# Design review: a nanobody against an Opitutae YdhG-like protein

The target was a YdhG-like domain-containing protein from Opitutae, possibly a single domain of the full protein.

Target sequence: MKTRASLDPAAAFPDPKQKPTDVDLKAVLGVAFAPLDRVLADLQDACPRATSDWQYSNQAGWYRLALLKKRRLFYLVPQRGAFRLSLILGAKAIAALQQGSHARAIATLLKTAKRYPEGTAFSFDRDSCDPVLIEALLAAKLAH

Starting nanobody: EVQLVESGGGLVQAGGSLRLSCVASGITVGDAVLAWYRQPPGNERDWVATIFGRITLYADSVKGRFTVSRDNAKNTLYLQMNSLEPEDTATYYCWDVVDDIWGQGTLVTVSS

Computed backbone of the complex, before any changes:
Amino acid sequence: MKTRASLDPAAAFPDPKQKPTDVDLKAVLGVAFAPLDRVLADLQDACPRATSDWQYSNQAGWYRLALLKKRRLFYLVPQRGAFRLSLILGAKAIAALQQGSHARAIATLLKTAKRYPEGTAFSFDRDSCDPVLIEALLAAKLAH
Amino acid sequence: EVQLVESGGGLVQAGGSLRLSCVASGITVGDAVLAWYRQPPGNERDWVATIFGRITLYADSVKGRFTVSRDNAKNTLYLQMNSLEPEDTATYYCWDVVDDIWGQGTLVTVSS
């Protein structure tokens, strides 16, 4: 029997029986929506085949998983007035980024990145969400 | 039914230049994640470059000498190779990353 004890109190959409809409997402993020929308718009231009859909987590509540065919692009976890956007990259993708013009940014991100069996997670919020950097992370993730 | 056809390889002296082409069908080059890889004789395939949206990434070994570009009207990906060195000798492949489709490759031989 699952309990409510595992749910993050900051979760924007905690009720598994109430799947959010895109309008709900914009409303809950408020002023944080603009930097997210910029990233999403750039991704739509670069990758029209990308899709996303809501998923539910006992810890995060409803979140968005972005996909390109079978490839996971990023996870978007909405919070009240905020969000966390996370990408998981493998070692080869990280090595590619360390060779280029984004090397300093990647080194900084690695200091706080979390490691999982499937890779290293890079997370962004409303203040750190840079469309060019995220697009570079995706380019490396997809090619490696 | 995605197809990628590389061309432009050949024999060139060290210091020279070549431009490789990868003509695509079944995808739109401007919307794709595309990469160049190369396989030196007797070795594994090595990553050379990736293009996605406005981002290009290069391996350290080719940075500053190689440039990737696209011509959307011709649905073609290019690799401009300058200041070629004997270690650039390889079969060069174009890869559609998302669909996991490789071209047949084009051989580049750089003589000293």

The site was mostly helical. It centred on the target helix running from Pro131 to Ala143, with neighbouring patches at Asp42 to Arg49, Leu68 to Arg71 and Ala96 to His102.

All structures and binding effects described here were computed, and none was measured. Each variant was made from, and compared with, the best nanobody up to that point, called the template.

## 1. Asp31Asn and Thr50Met

Binder Asp31 in CDR1 lay against target Pro48, and Thr50 in CDR2 against target Ala143. Mutating both brought a large predicted loss. The complex could not be modelled reliably. Methionine may have crowded the central helix, but neither mutation was tested alone.

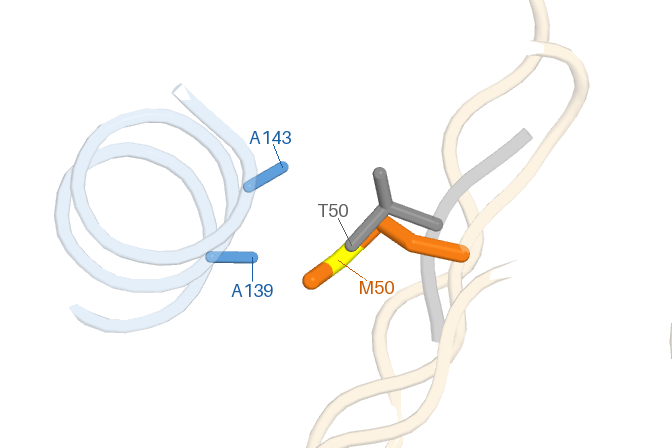
Thr50Met near target Ala139 and Ala143, with the old side chain in gray, the new one in orange and target residues in blue. Dashes in these pictures mark polar contacts in a single prediction; the description keeps to bonds found in a majority of the models.

## 2. Gly53Tyr

Gly53 in CDR2 only grazed target Ala46 and Glu135. The tyrosine variant scored above the template and replaced it. The new ring rested on target Asp45, Ala46 and Glu135, probably covering surface between two helices that glycine had left open.

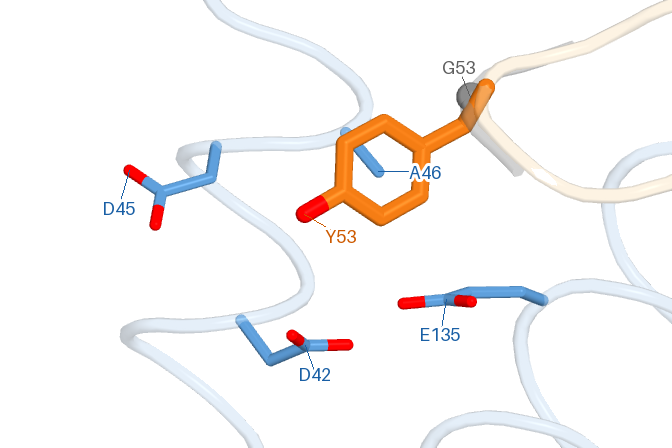
Gly53Tyr with target Asp42, Asp45, Ala46 and Glu135.

## 3. Asp99Val

In CDR3, Asp99 formed salt bridges with target Arg49 and Lys69. Computed binding went down sharply with valine, which hardly reached either residue. The likely cost was leaving this basic patch without a negative partner.

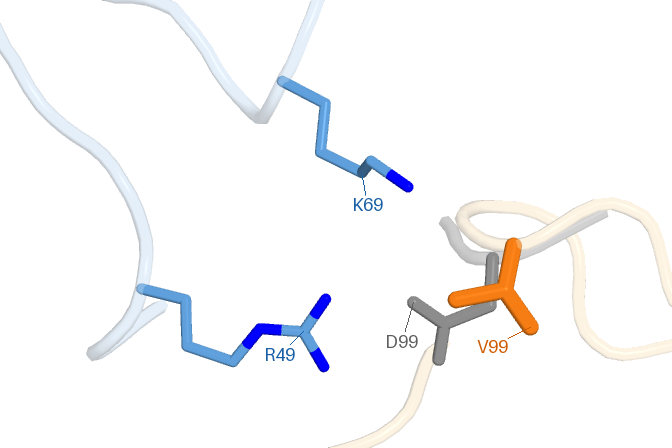
Asp99Val beside target Arg49 and Lys69.

## 4. Leu57Trp

Leu57 in CDR2 nestled among target Leu97, Ala139 and Ala140. The tryptophan variant ranked far lower, and no dependable binding geometry emerged. This nonpolar patch may have had room for leucine but not for a bulky indole.

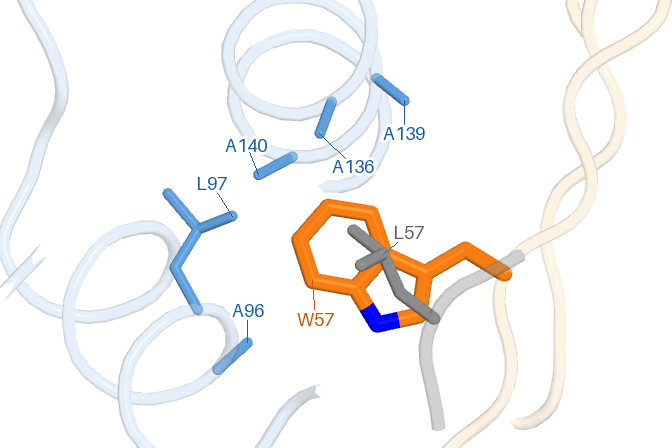
Leu57Trp with target Ala96, Leu97, Ala136, Ala139 and Ala140.

## 5. Tyr53Arg and Arg54His

In CDR2, Tyr53 covered target Asp45, Ala46 and Glu135, while its neighbour Arg54 made salt bridges with target Asp42 and Glu135. The double mutation was expected to reduce affinity greatly. The binder's placement became uncertain. Moving the arginine one position earlier apparently could not replace the original pairing of ring and charge, though the two mutations' effects were not separated.

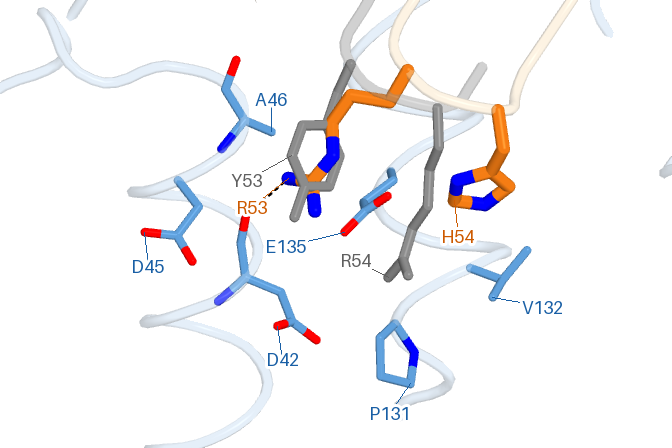
Tyr53Arg and Arg54His with target Asp42, Asp45, Ala46, Pro131, Val132 and Glu135.

## 6. Gly30Lys and Val33Leu

Within CDR1, Gly30 had no lasting contact with the target, and Val33 touched target Leu142. Together the mutations gave a predicted gain, and both were carried forward.

Binder Lys30 still had no consistent partner, Leu33 stayed on target Leu142, and binder Phe52 lost its contact with target Cys47. The longer leucine may have fitted more snugly, but the contacts did not explain the gain or show which mutation supplied it.

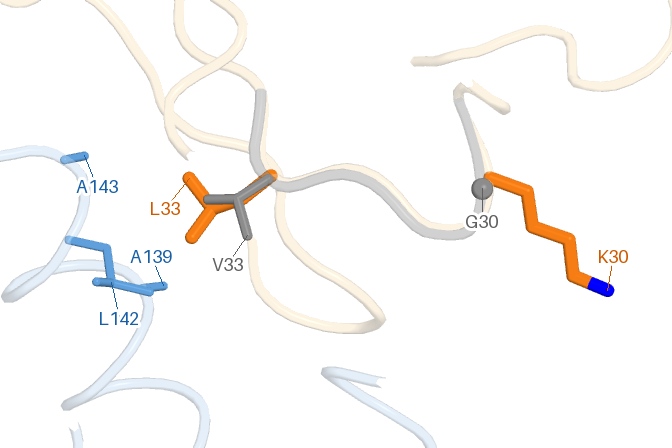
Val33Leu and Gly30Lys with target Ala139, Leu142 and Ala143.

## 7. Arg54Lys

In this template, Arg54 of CDR2 formed a salt bridge with target Glu135. The lysine variant scored far below it. Lysine kept the positive charge but held no stable contact, suggesting that the bridge depended on arginine's reach and its broad, hydrogen-bonding guanidinium group.

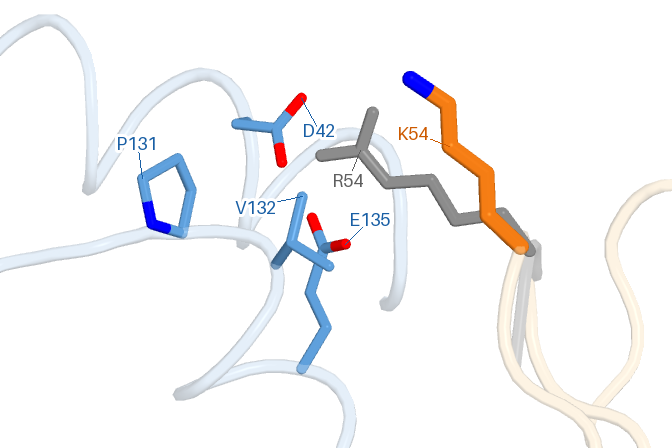
Arg54Lys near target Asp42, Pro131, Val132 and Glu135.

## 8. Ile55Val

Ile55 in CDR2 lay along the central helix, on target Glu135, Ala136 and Ala139. With valine, computed binding went down. The shorter side chain still met Glu135 and Ala136 but missed Ala139, so isoleucine's extra carbon probably completed the fit.

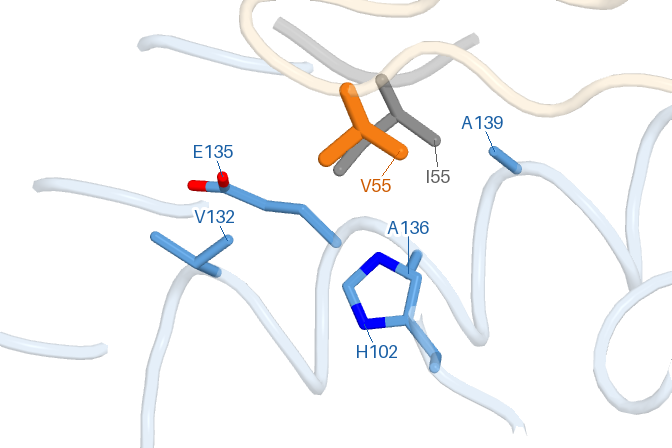
Ile55Val with target His102, Val132, Glu135, Ala136 and Ala139.

## 9. Asp31Tyr

Asp31 in CDR1 now only brushed target Ala46. The tyrosine variant ranked about level with the template and was not kept. Its ring settled on target Pro48, and binder Phe52 regained target Cys47. These added contacts seemed to bring little net benefit.

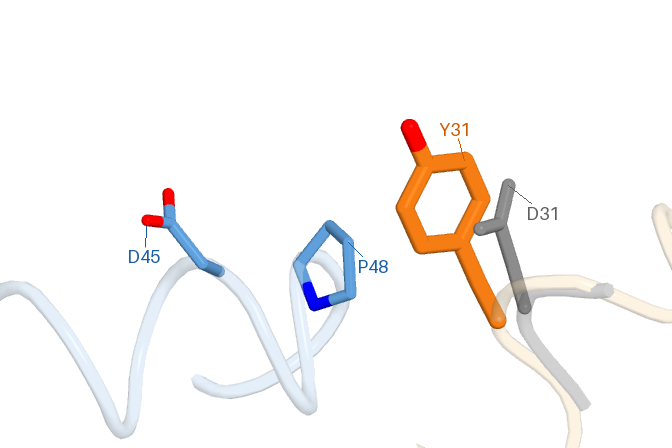
Asp31Tyr beside target Asp45 and Pro48.

## 10. Ile55Ser

Serine replaced the CDR2 isoleucine that spanned target Glu135, Ala136 and Ala139. The predicted loss was large.

Ser55 formed a hydrogen bond to target Glu135, and binder Arg54 added packing and a backbone hydrogen bond with the same residue. However, serine no longer covered the alanines, and binder Leu57 came away from target Leu97. The new polar bonds apparently did not repay the lost nonpolar packing.

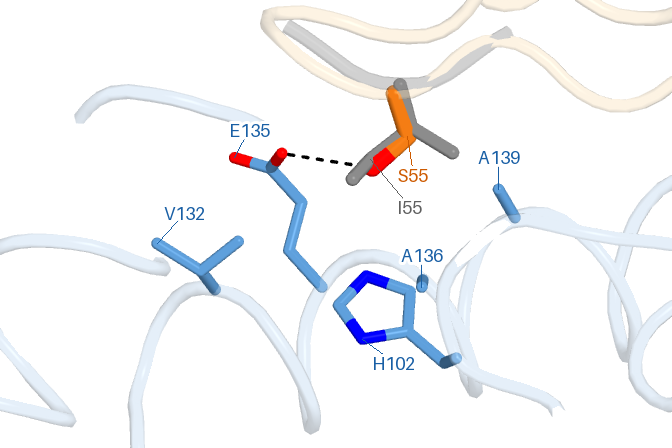
Ile55Ser with target His102, Val132, Glu135, Ala136 and Ala139.

## 11. Arg54Gly

Arg54, the CDR2 partner of target Glu135, was changed to glycine. Computed binding fell steeply, and the nanobody could not be placed with confidence. Removing the side chain ruled out its salt bridge and may also have loosened the loop.

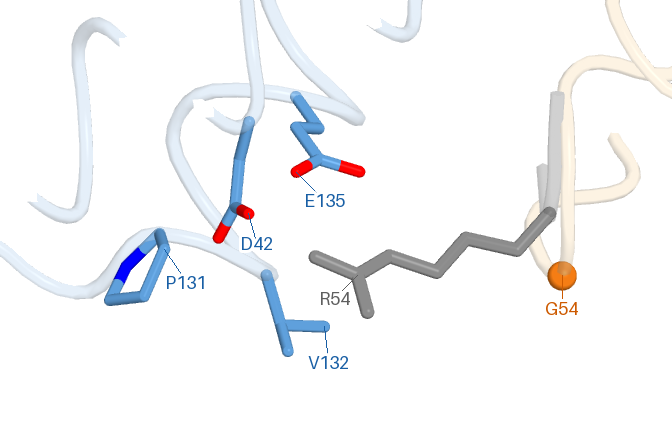
Arg54Gly near target Asp42, Pro131, Val132 and Glu135.

## 12. Trp95Phe

Trp95 in CDR3 leaned on target Ala143, at the end of the central helix. Phenylalanine ranked much lower. The smaller ring made no persistent contact, probably because it could not span the same distance. Elsewhere, binder Asp31 and Phe52 picked up target Pro48 and Cys47 respectively, while binder Leu57 lost target Leu97, suggesting a shift in how the nanobody sat.

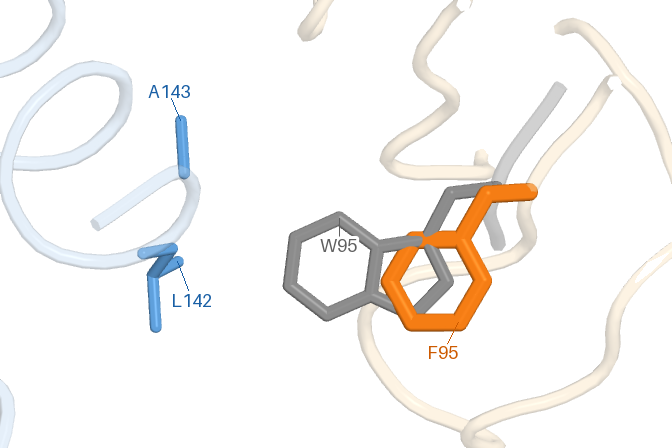
Trp95Phe beside target Leu142 and Ala143.

## 13. Ile55Met

Methionine took the place of Ile55, which rested on target Glu135, Ala136 and Ala139. This CDR2 variant scored far below the template. Met55 kept Glu135 and Ala136 and reached target His102 and Val132, but left Ala139, and binder Leu57 lost target Leu97. Where the side chain packed seemed to matter more than how much it touched.

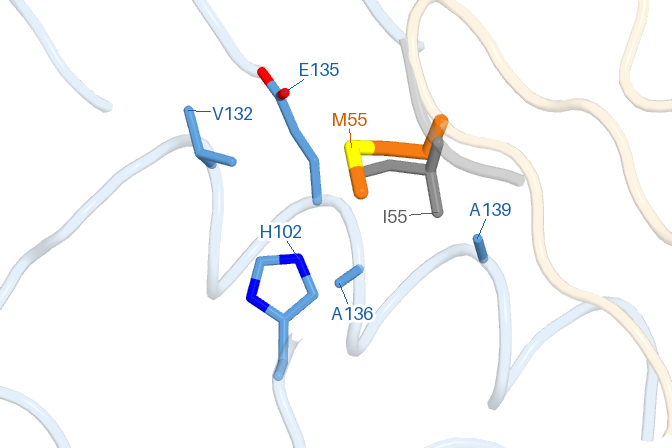
Ile55Met with target His102, Val132, Glu135, Ala136 and Ala139.

## 14. Asp99Gly

Asp99 in CDR3 paired with the positive charges of target Arg49 and Lys69. Glycine was expected to reduce affinity severely, and it yielded no trustworthy model of the complex. Since valine had also fared badly here, the missing carboxylate was the likeliest shared cause.

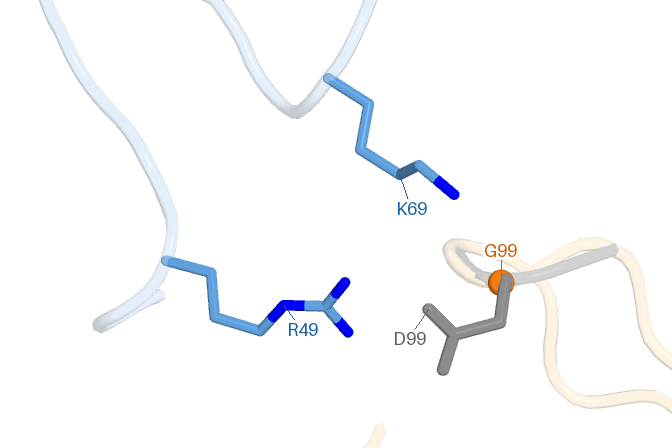
Asp99Gly, overlaid on the earlier design's pose, with target Arg49 and Lys69.

## 15. Val97Thr

Val97 in CDR3 sat against target Leu142 and Ala143. Computed binding went up with threonine, and this variant became the template.

Thr97 kept only Leu142, but binder Leu33 gained target Ala139 and Ala143, and binder Asp31 gained target Pro48. Threonine resembles valine in shape, with a hydroxyl replacing one methyl. No hydrogen bond from it to the target appeared, so the benefit may have come indirectly, through closer seating of CDR1.

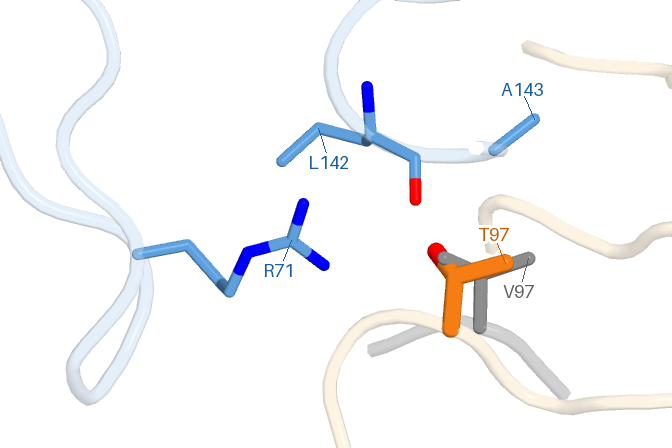
Val97Thr with target Arg71, Leu142 and Ala143.

## 16. Ile55Asn

In the new template, Ile55 of CDR2 still contacted target Glu135, Ala136 and Ala139. Asparagine produced a predicted loss.

Asn55 kept the alanines but not Glu135. Binder Trp47 gained target Ala143, whereas binder Leu33 lost target Ala139 and Ala143, and binder Leu57 lost target Leu97. The polar amide seemed to fill isoleucine's space only in part, unsettling the surrounding packing.

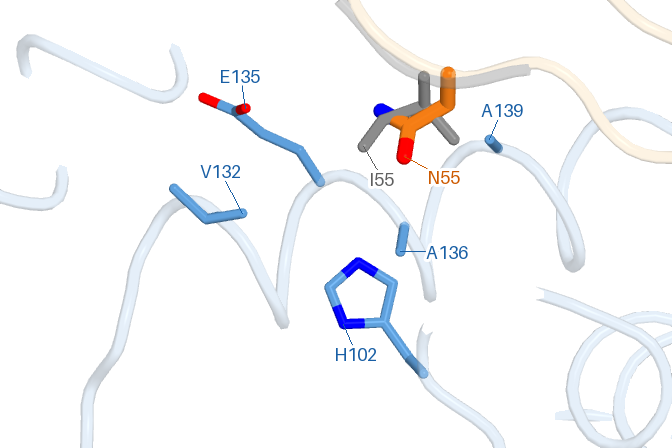
Ile55Asn with target His102, Val132, Glu135, Ala136 and Ala139.

## 17. Arg54Asp

Aspartate was substituted for Arg54, which bridged from CDR2 to target Glu135. The variant ranked far lower, with no reliable bound arrangement. Repulsion from Glu135 was plausible, although the lysine and glycine results suggested that losing arginine was enough for a large drop.

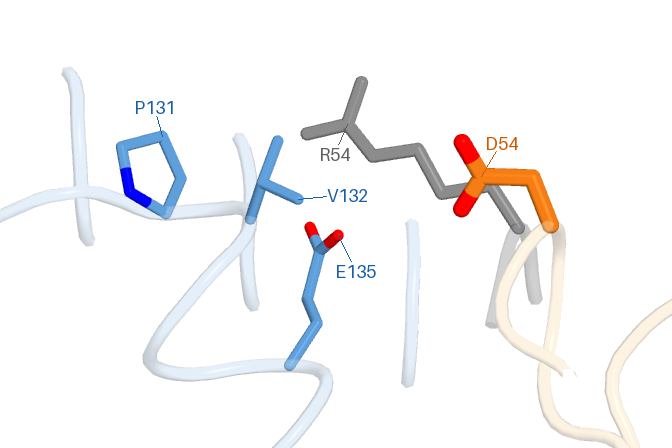
Arg54Asp, overlaid on the earlier design's pose, with target Pro131, Val132 and Glu135.

## 18. Ile55Leu

Ile55, lying across target Glu135, Ala136 and Ala139, was exchanged for its isomer leucine. This CDR2 mutation gave a large predicted loss.

Leu55 held Glu135 and Ala136 but missed Ala139. Binder Phe52 gained target Leu138, while binder Leu33 lost target Ala139 and Ala143, and binder Leu57 lost target Leu97. With size and hydrophobicity nearly unchanged, the position of the branch was the probable cause.

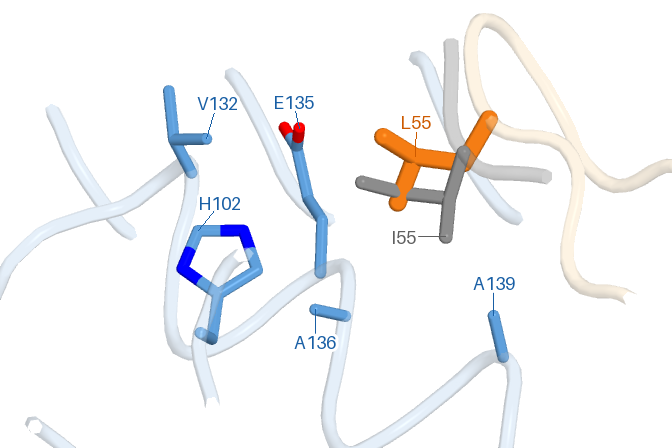
Ile55Leu with target His102, Val132, Glu135, Ala136 and Ala139.

## The final design

The best design was variant 15, carrying Gly30Lys, Val33Leu, Gly53Tyr and Val97Thr. It ranked far higher than the starting nanobody, and its interface was predicted with confidence.

Final sequence: EVQLVESGGGLVQAGGSLRLSCVASGITVKDALLAWYRQPPGNERDWVATIFYRITLYADSVKGRFTVSRDNAKNTLYLQMNSLEPEDTATYYCWDTVDDIWGQGTLVTVSS

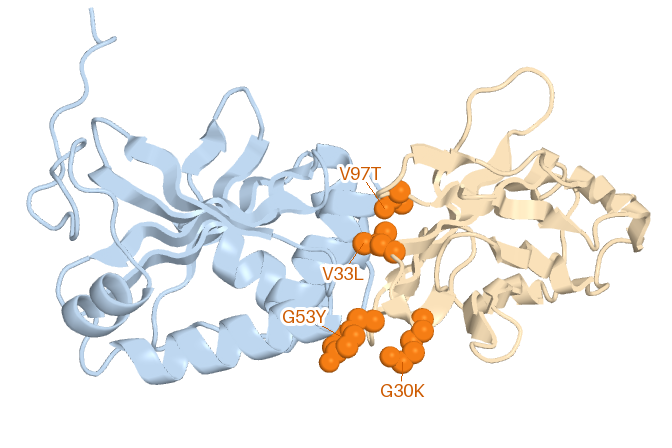
The whole final complex, with the target in pale blue, the binder in pale orange and side chains that differ from the start as orange spheres.

## What this target wants from a binder

The predictions favored closely fitted nonpolar packing along the target's central helix, flanked by salt bridges. On the binder, that meant arginine at 54 for target Glu135 and aspartate at 99 for target Arg49 and Lys69. Between them, the preferred binder residues were isoleucine at 55, leucine at 57 and tryptophan at 95, together covering target Ala136, Ala139, Ala140 and Ala143.

The models also favored a tyrosine ring at binder position 53, threonine at 97, and leucine at 33, which was tested only alongside Lys30. Position 31 accepted either aspartate or tyrosine. Binder Phe52, Val98 and the framework residues Tyr37, Trp47, Asp60 and Lys63 also met the target, but were never varied.

The predictions argued against removing either charged anchor, enlarging binder Leu57 to tryptophan, or giving up packing at 55 for a hydrogen bond. They also discouraged seemingly conservative swaps at the key positions: Arg54Lys, Ile55Leu and Trp95Phe each preserved the chemical class but changed the reach or shape, and each brought a large predicted loss.